The binder covers a patch of strands and flanking loops on the plasmid maintenance system killer protein from Actinomycetes. The strands present a tryptophan and histidines among charged and polar side chains, while the loops add an exposed leucine and phenylalanine. The binder is a helical minibinder of 87 residues. All structures and binding outcomes here are computed, and experiments would be needed to confirm them.

Target sequence: MSAAKSGTVPRPLKRGEFRIQFATSQAAKGWEALLGTTRNALVDAWDFLTRTPQESSFRCHQLKGELARVTHHGESHERWQYELPGGARIWFYVSGQTVFLVDVHTHHPNQTK

Starting design: MSRAELKAALRPLLSDLEFLLGLFQKGEISAKAVFENVEGMMGFKPLSEELKEEFQRMKKAAVEAKTKEEKERAIKEVMELFRRLIA

Co-folded model of the target and the binder:
């Protein structure tokens, strides 16, 4: 087997855990920026999102009003926010066993432009 | 609650307000949505009834205001209230 190859060992998920995918290019850019600036908090976000993405708390909750729904590929979904330190935040929805990242805001106020 | 605990509770709320104000200014959400989302976060914090009531008065003023400028001013007044309490 190619188990001896030099590649990075991927982090496995348990059967009931969620995959994470980017729904937009801006989410991918924001994620990459947070990897460079607040990696530990992003790892905490990963652990949360792969395990209990729709558990409401002071850190994660469904958005309301005009922010409550997001349409992707013609389907309407509940939009959720996971908050990181420094005002960074992840907007996402869940479909099946996948968390789709709609946006990753790196901080205020530069992100509101 | 202690002053330190009050500041710790308000800083994330102020951060949310700053972010949501930006979306309001770009025309992406209503003032009602700004207040509704911050209101939801406040439910997770042990804030005084007096502060919650003041927030509701400002929310009502913003929702009832006729112009974007009046609505923006109401949002900024809440932000200033939180900043003073954090100071």
């Amino acid at each position: 087997m190619s188990a001896a190859k030099s590649g990075t060992v991927p982090r496995p998920l348990k059967r009931g855990e969620f995959r994470i995918q980017f729904a937009t290019s801006q989410a991918a850019k924001g994620w990459e920026a947070l990897l460079g600036t607040t990696r530990n908090a992003l790892v905490d976000a990963w652990d949360f999102l792969t395990r209990t993405p729709q558990e409401s708390s002071f850190r994660c909750h469904q958005l309301k009003g005009e922010l409550a729904r997001v349409t992707h590929h013609g389907e309407s979904h509940e939009r959720w926010q996971y908050e990181l330190p420094g005002g960074a935040r992840i907007w996402f929805y869940v479909s099946g066993q996948t968390v789709f990242l709609v946006d990753v805001h790196t901080h205020h106020p530069n992100q509101t432009k | 609650m202690s002053r330190a605990e009050l500041k710790a509770a308000l800083r994330p709320l102020l951060s949310d307000l700053e972010f949501l104000l930006g979306l309001f200014q770009k025309g992406e959400i209503s003032a009602k949505a700004v207040f509704e989302n911050v209101e939801g976060m406040m439910g997770f914090k042990p804030l005084s009834e007096e502060l919650k009531e003041e927030f509701q008065r400002m929310k009502k003023a913003a929702v009832e205001a006729k112009t974007k400028e009046e609505k923006e001013r109401a949002i900024k007044e809440v932000m200033e209230l939180f900043r003073r309490l954090i100071a």

At the start, F19 on binder helix 1 lies against target R89, W91, H105 and H108, and binder D16 forms a salt bridge with target R89. In the following loop, binder I29 and S30 meet target L67 and E66. Helix 2 sets N37 against target K64, M41 against target H61, and F44 against target S57 and F58.

## Variant 1: I29F

The substitution is I29F, and predicted binding worsens sharply from the start. Binder I29 rests against target L67, whereas with phenylalanine the binder cannot be placed reliably. A rigid ring may suit this loop site less well than a compact branched chain. The starting design stays.

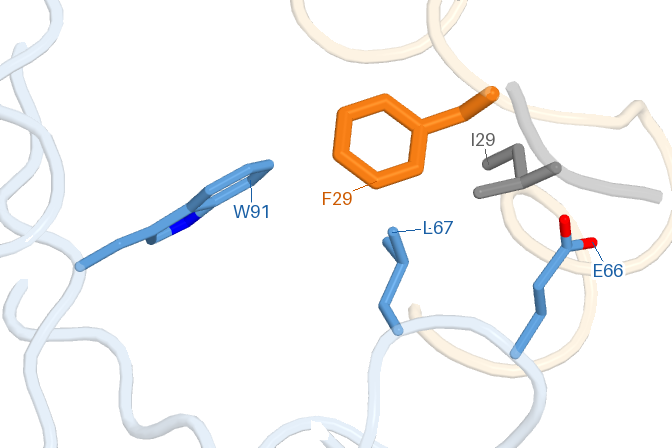
Binder I29F near target E66, L67 and W91, with the old side chain gray, the new one orange and target residues blue. In every panel, a dashed line is a polar contact in that particular model; the text counts only contacts that most of the models share.

## Variant 2: A4E+F82W

With A4E+F82W in place, the target is predicted to be engaged better than by the starting design. Neither binder position 4 in helix 1 nor 82 in helix 4 keeps a steady hold on the target, before or after, so contacts do not explain the gain. Both substitutions are carried forward.

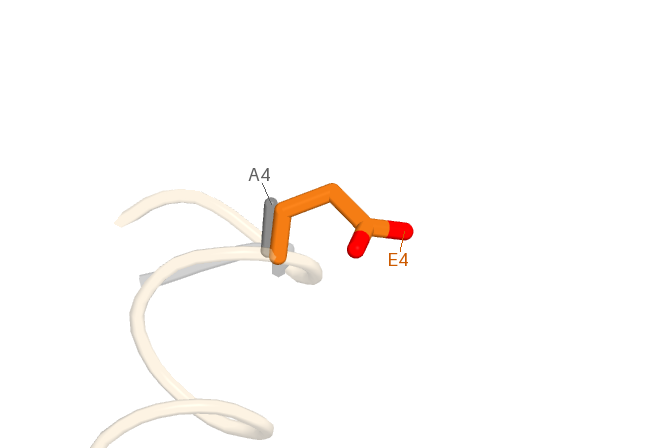
Binder A4E, with no target residue near enough to draw.

## Variant 3: F19L

Against the target, the F19L form is predicted to perform better than the best design so far. Leucine in helix 1 meets target R89, W91 and H105, as phenylalanine does. Target R89 trades a hydrogen bond with binder S15 for one with the backbone of binder P12. The smaller side chain may let the helix settle more comfortably on the strands. F19L is kept.

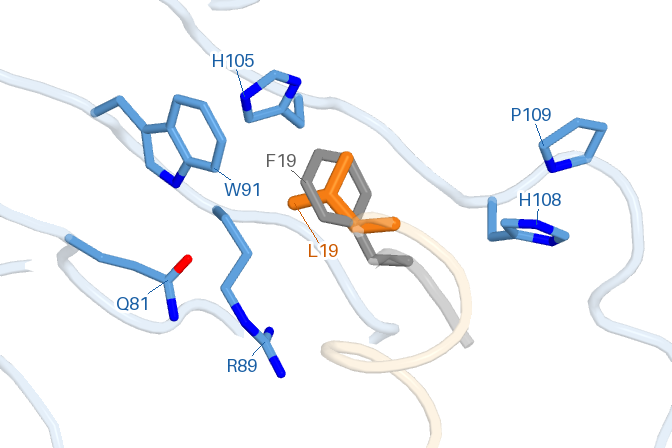
Binder F19L among target Q81, R89, W91, H105 and H108.

## Variant 4: E36H

Relative to the best design so far, E36H is expected to bind far worse. Binder E36 in helix 2 only grazes target K64 and G65. Histidine lies against K64, and binder K45 gains a salt bridge to target E83. These added contacts do not explain the drop, though losing a negative charge near the lysine might. E36 stays.

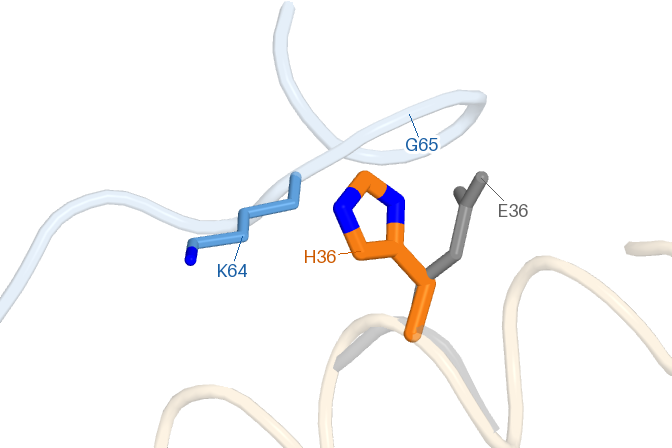
Binder E36H beside target K64 and G65.

## Variant 5: R11K

Following R11K, the binder is predicted to hold the target about as tightly as the best design so far. Neither side chain at this helix 1 position makes lasting target contact, and both are positively charged, which fits the unchanged result. R11K is not kept.

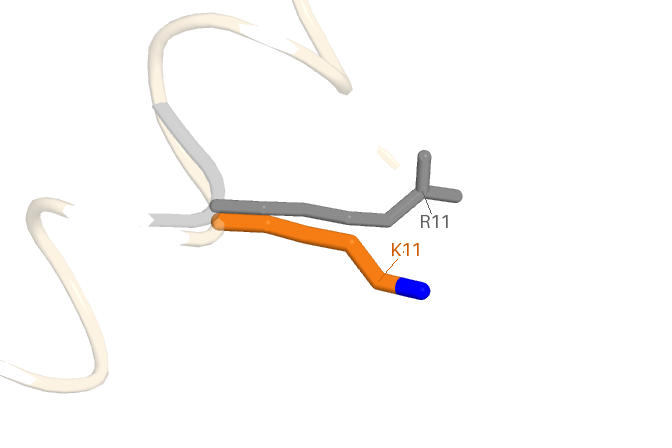
Binder R11K, with no target residue within drawing range.

## Variant 6: L19R

The L19R variant is expected to bind far less avidly than the best design so far. Arginine touches and hydrogen-bonds to target H105 but gives up leucine's contacts with target R89 and W91. The salt bridge from binder K45 to target E83 appears again. The likely cost is lost nonpolar contact, together with a positive charge placed near target R89. L19 stays.

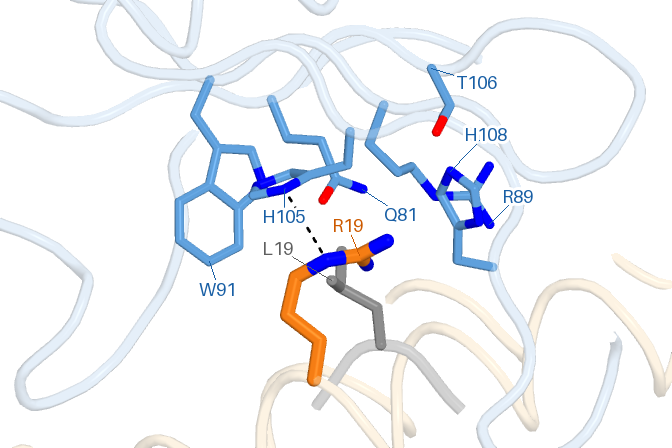
Binder L19R among target Q81, R89, W91, H105 and H108.

## Variant 7: I29Y+N37R

The substitutions are I29Y+N37R, and predicted binding falls far below the best design so far. Beforehand, binder I29 touches target L67, and binder N37 lies against target K64 and hydrogen-bonds to its backbone. Afterward, no dependable bound arrangement emerges. Either larger side chain could crowd this target loop, but their effects cannot be separated. Neither is kept.

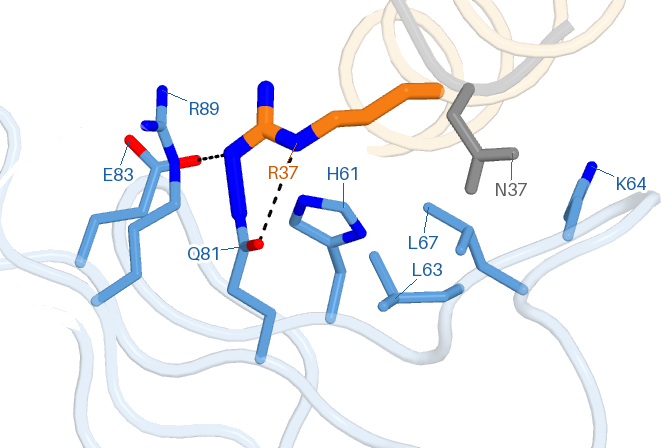
Binder N37R near target H61, L63, K64, L67 and E83.

## Variant 8: N37D+M41T

With N37D+M41T in place, modelled engagement is far worse than for the best design so far. These helix 2 positions previously meet target K64 and H61, but the variant's placement is uncertain. Aspartate lacks asparagine's side-chain hydrogen-bond donor, and threonine is shorter than methionine and less suited to a helix. Either could contribute, and both are dropped.

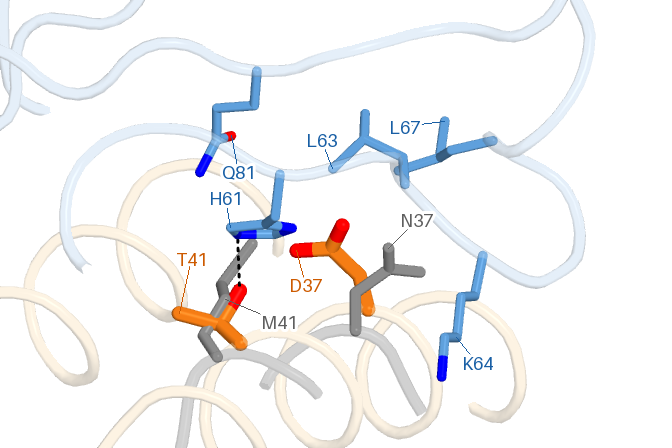
Binder N37D+M41T near target H61, L63, K64, L67 and Q81.

## Variant 9: L19F+G43Q

Against the target, the L19F+G43Q form is computed to perform far worse than the best design so far. Binder F19 still meets target R89, W91 and H105, but the hydrogen bond to R89 reverts from binder P12 to S15, and binder D16 loses its bond to target Q81. Position 43 in helix 2 has no stable target contact either way. Undoing F19L probably accounts for some of the loss, and G43Q may add to it. Neither is kept.

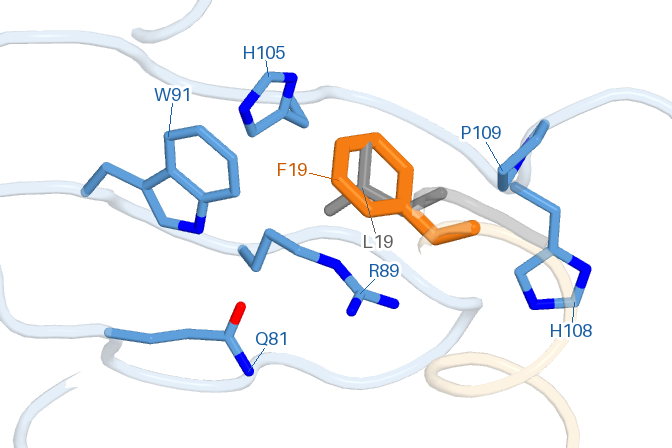
Binder L19F among target Q81, R89, W91, H105 and H108.

## Variant 10: A33S

Relative to the best design so far, A33S is predicted to bind about the same. Serine in helix 2 keeps alanine's contact with target E66 and adds hydrogen bonds to its backbone and side chain, while binder K45 pairs with target E83. The new bonds may only repay the cost of taking polar groups out of water. A33 stays.

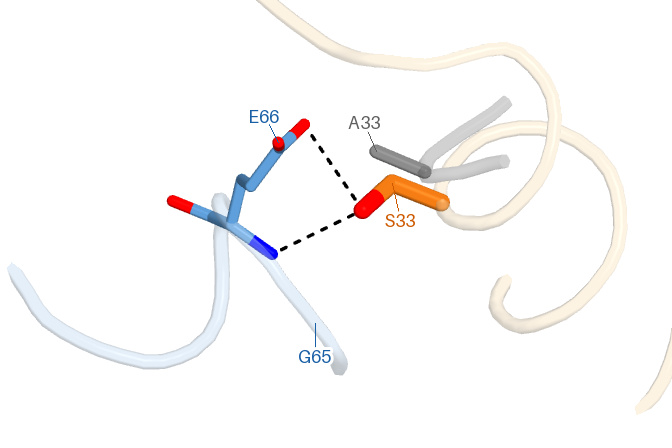
Binder A33S beside target G65 and E66.

## Variant 11: G40A

Following G40A, the binder is expected to bind about as tightly as the best design so far. Glycine in helix 2 just brushes target K64, and alanine's methyl group makes fuller contact. That small extra surface appears to matter little, and G40 stays.

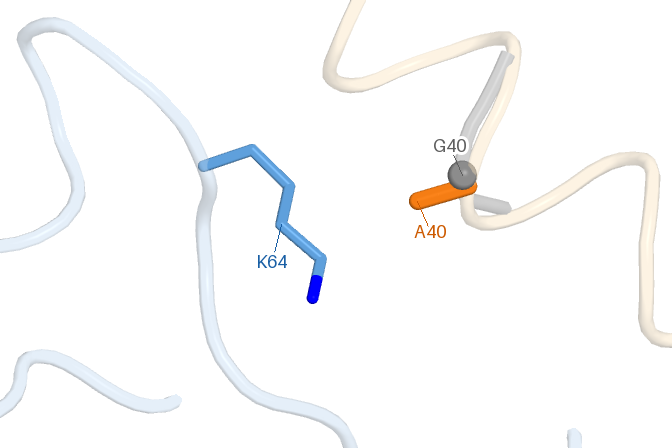
Binder G40A beside target K64.

## Variant 12: L20M+S30Q

The L20M+S30Q variant is predicted to bind less avidly than the best design so far. In helix 1, binder residue 20 moves from target W91 to L67. In the loop, binder Q30 touches target E66 and keeps the backbone hydrogen bond, but loses the one made by serine's side chain. Either loss may outweigh the gains elsewhere, which include binder L23 against target L67 and binder I29 against target E66. Neither substitution is kept.

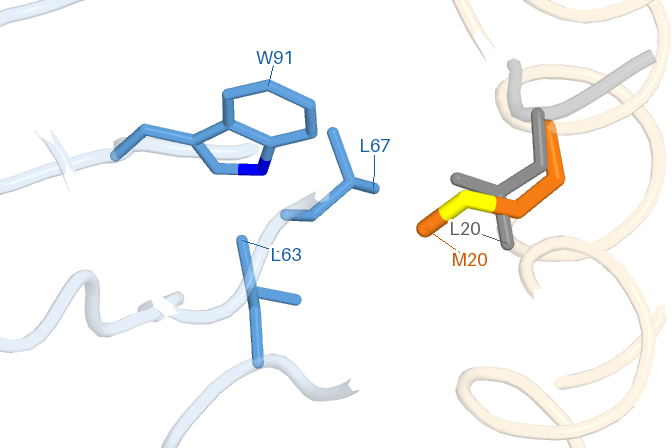
Binder L20M near target L63, L67 and W91.

## Variant 13: M41N

The substitution is M41N, and predicted binding improves on the best design so far. Asparagine in helix 2 retains the contact with target H61 and adds a hydrogen bond to target E83. Binder K45 gains a salt bridge to that glutamate and a hydrogen bond to the backbone of target F58. A short amide seems to suit this polar spot better than methionine does. M41N is carried forward.

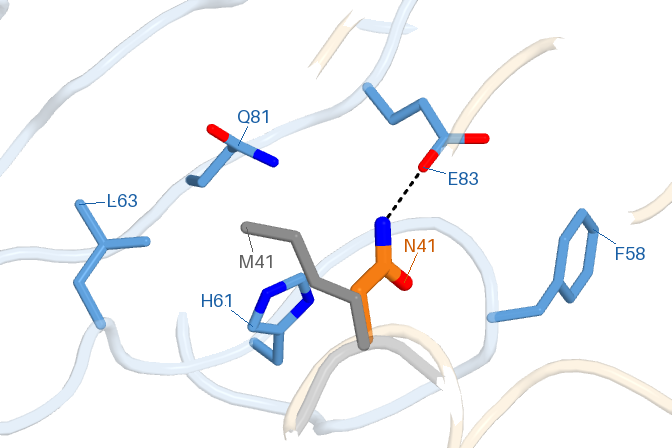
Binder M41N among target F58, H61, L63, Q81 and E83.

## Variant 14: E18R

With E18R in place, the target is predicted to be engaged about as well as by the best design so far. Binder E18 in helix 1 skims target H108, P109 and N110, while arginine lies against H108. Tolerance of a charge reversal suggests a peripheral position. E18 stays.

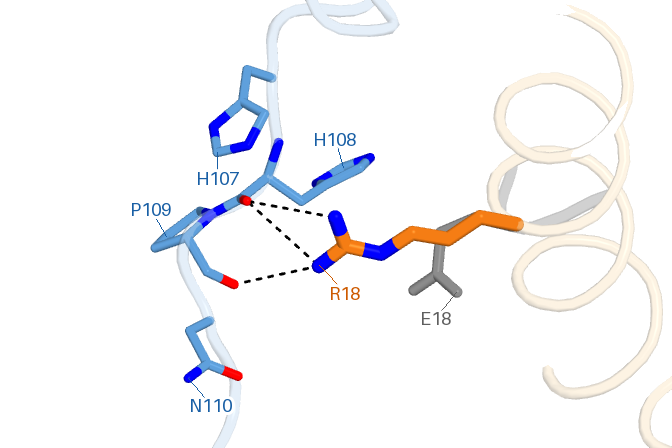
Binder E18R beside target H107, H108, P109 and N110.

## Variant 15: N41V+M79R

Against the target, the N41V+M79R form is expected to perform far worse than the best design so far. Valine still touches target H61 but cannot hydrogen-bond to target E83. Binder L20, F44 and K45 lose contacts with target W91, H61 and F58, respectively. In helix 4, binder M79 has no regular target partner and R79 only grazes target T112. The lost polar bonds are a plausible cause, though M79R could also disturb the binder itself. Both are dropped.

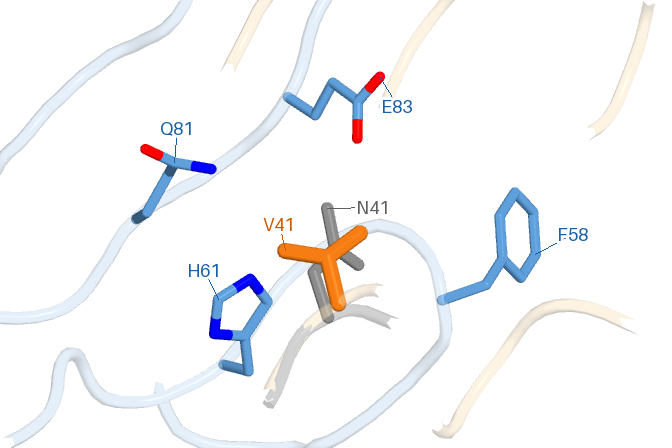
Binder N41V among target F58, H61, Q81 and E83.

## Variant 16: I29F+F44M

Relative to the best design so far, I29F+F44M is computed to bind far worse. Binder F29 reaches target E66 as well as L67. In helix 2, M44 keeps target S57, F58 and H61 but loses S56. Binder N41 switches its hydrogen bond from target E83 to H61, and binder P12 and K45 lose contacts with target E83 and F58, respectively. I29F alone fares poorly in variant 1, so the share due to F44M is unclear. Neither is kept.

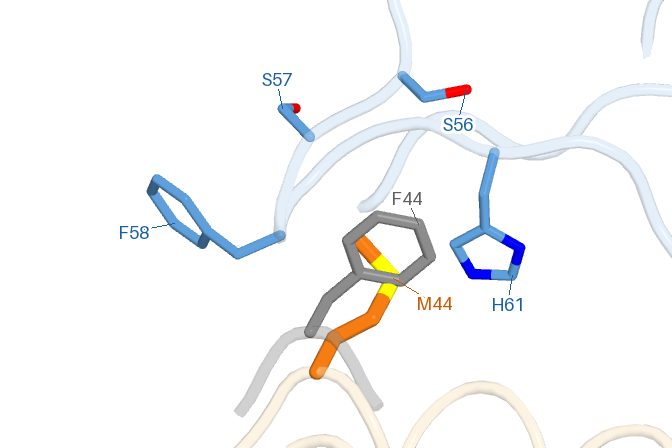
Binder F44M against target S56, S57, F58 and H61.

## Variant 17: E18S+G40E

Following E18S+G40E, the binder is predicted to bind far less tightly than the best design so far. Binder S18 stays at the fringe, near target H108 and Q111, while E40 presses against target K64, which glycine only brushes. The whole binder shifts. Its P12, L20 and N41 come away from target E83, W91 and H61, although its S15 and M42 pick up target R89 and F58. The shift may explain the loss, but neither substitution is isolated as its cause. Both are dropped.

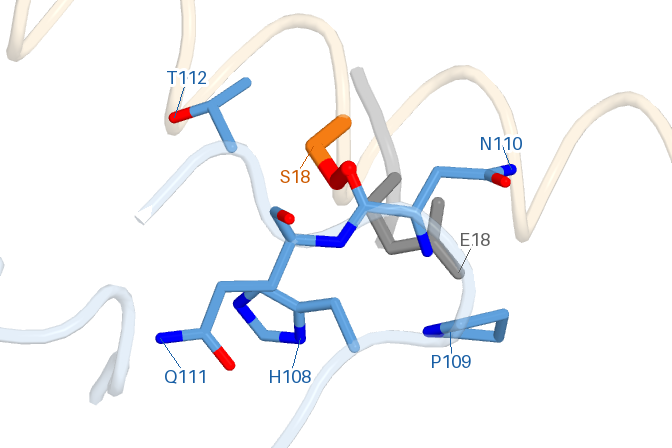
Binder E18S near target H108, P109, N110, Q111 and T112.

## Variant 18: N37M

The N37M variant is expected to bind far less avidly than the best design so far. Binder N37 hydrogen-bonds to the backbone of target K64, and with methionine no trustworthy complex is obtained. The longer, nonpolar side chain cannot stand in for the amide, which suggests that this bond helps position helix 2. N37 stays.

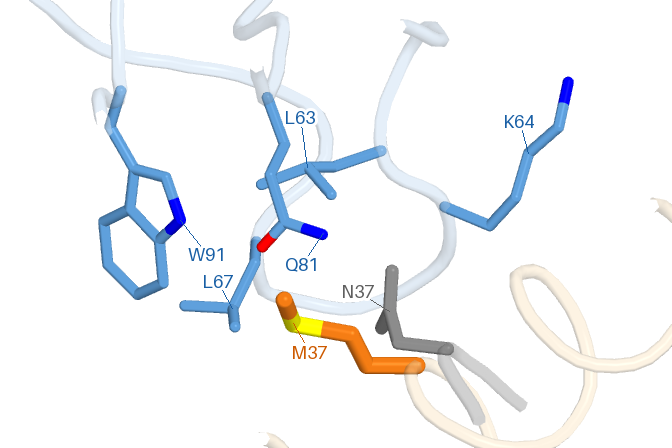
Binder N37M near target L63, K64, L67, Q81 and W91.

## Variant 19: E18R+G40W

The substitutions are E18R+G40W, and predicted binding holds near that of the best design so far. Binder R18 just reaches target N110. Unlike glycine, W40 spreads over target H61 and K64 and hydrogen-bonds to the backbone of target Q62. Binder N41 gains a bond to target H61, but binder P12 and F44 lose target E83 and F58, respectively. Since E18R alone changes little, the gains and losses around tryptophan may cancel. Neither is kept.

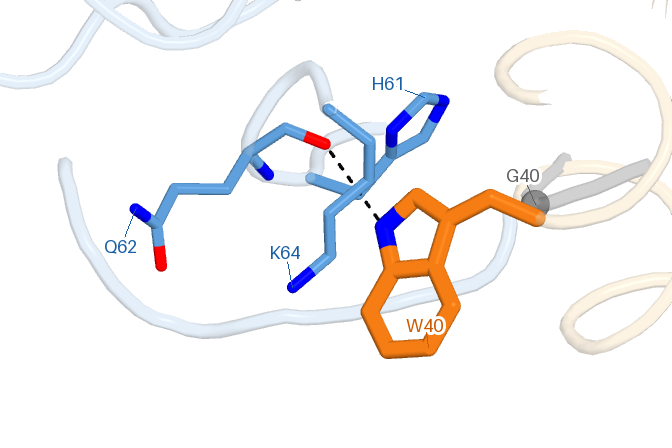
Binder G40W beside target H61, Q62 and K64.

## The best design and what the target wants

The best design overall carries A4E+F19L+M41N+F82W. It is predicted to bind far better than the start, and its interface is modelled with confidence.

Final sequence: MSREELKAALRPLLSDLELLLGLFQKGEISAKAVFENVEGNMGFKPLSEELKEEFQRMKKAAVEAKTKEEKERAIKEVMELWRRLIA

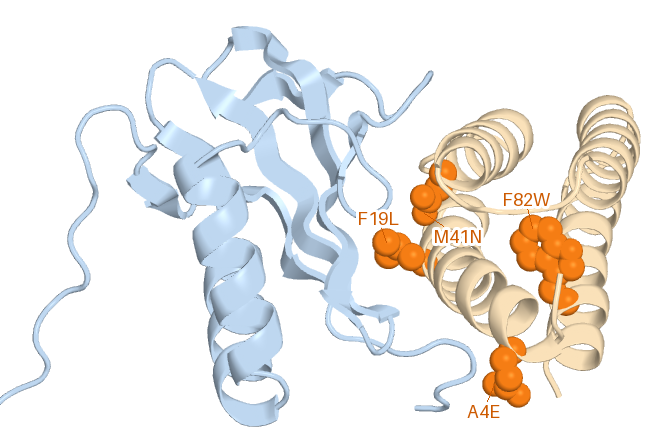
The final complex, with the target pale blue, the binder pale orange and side chains that differ from the start as orange spheres.

On binder helix 1, the predictions favor medium-sized aliphatic side chains over target W91, supplied by L19, L20 and L23. At position 19, leucine is preferred to phenylalanine and strongly preferred to arginine. Alongside, binder D16 pairs with target R89 and Q81, and the backbone of binder P12 also bonds to R89.

Along the target loop from K64 to L67, the predictions favor compact binder residues: isoleucine at 29, serine at 30 and asparagine at 37. Every variant with an aromatic ring at 29 or a replacement for N37 fares far worse, as does histidine in place of binder E36. Further along helix 2, they favor a small polar amide at 41, facing target H61 and E83, with binder F44 covering target S56 to F58, although F44 is never varied alone.

Added contacts are not enough in themselves. A33S, G40A and E18R bring no predicted gain, and the salt bridge from binder K45 to target E83 appears in better and worse variants alike. The predictions favor keeping the leucines on target W91 and the hydrogen bonds of binder N37 and N41, and avoiding changes that pull the binder away from them.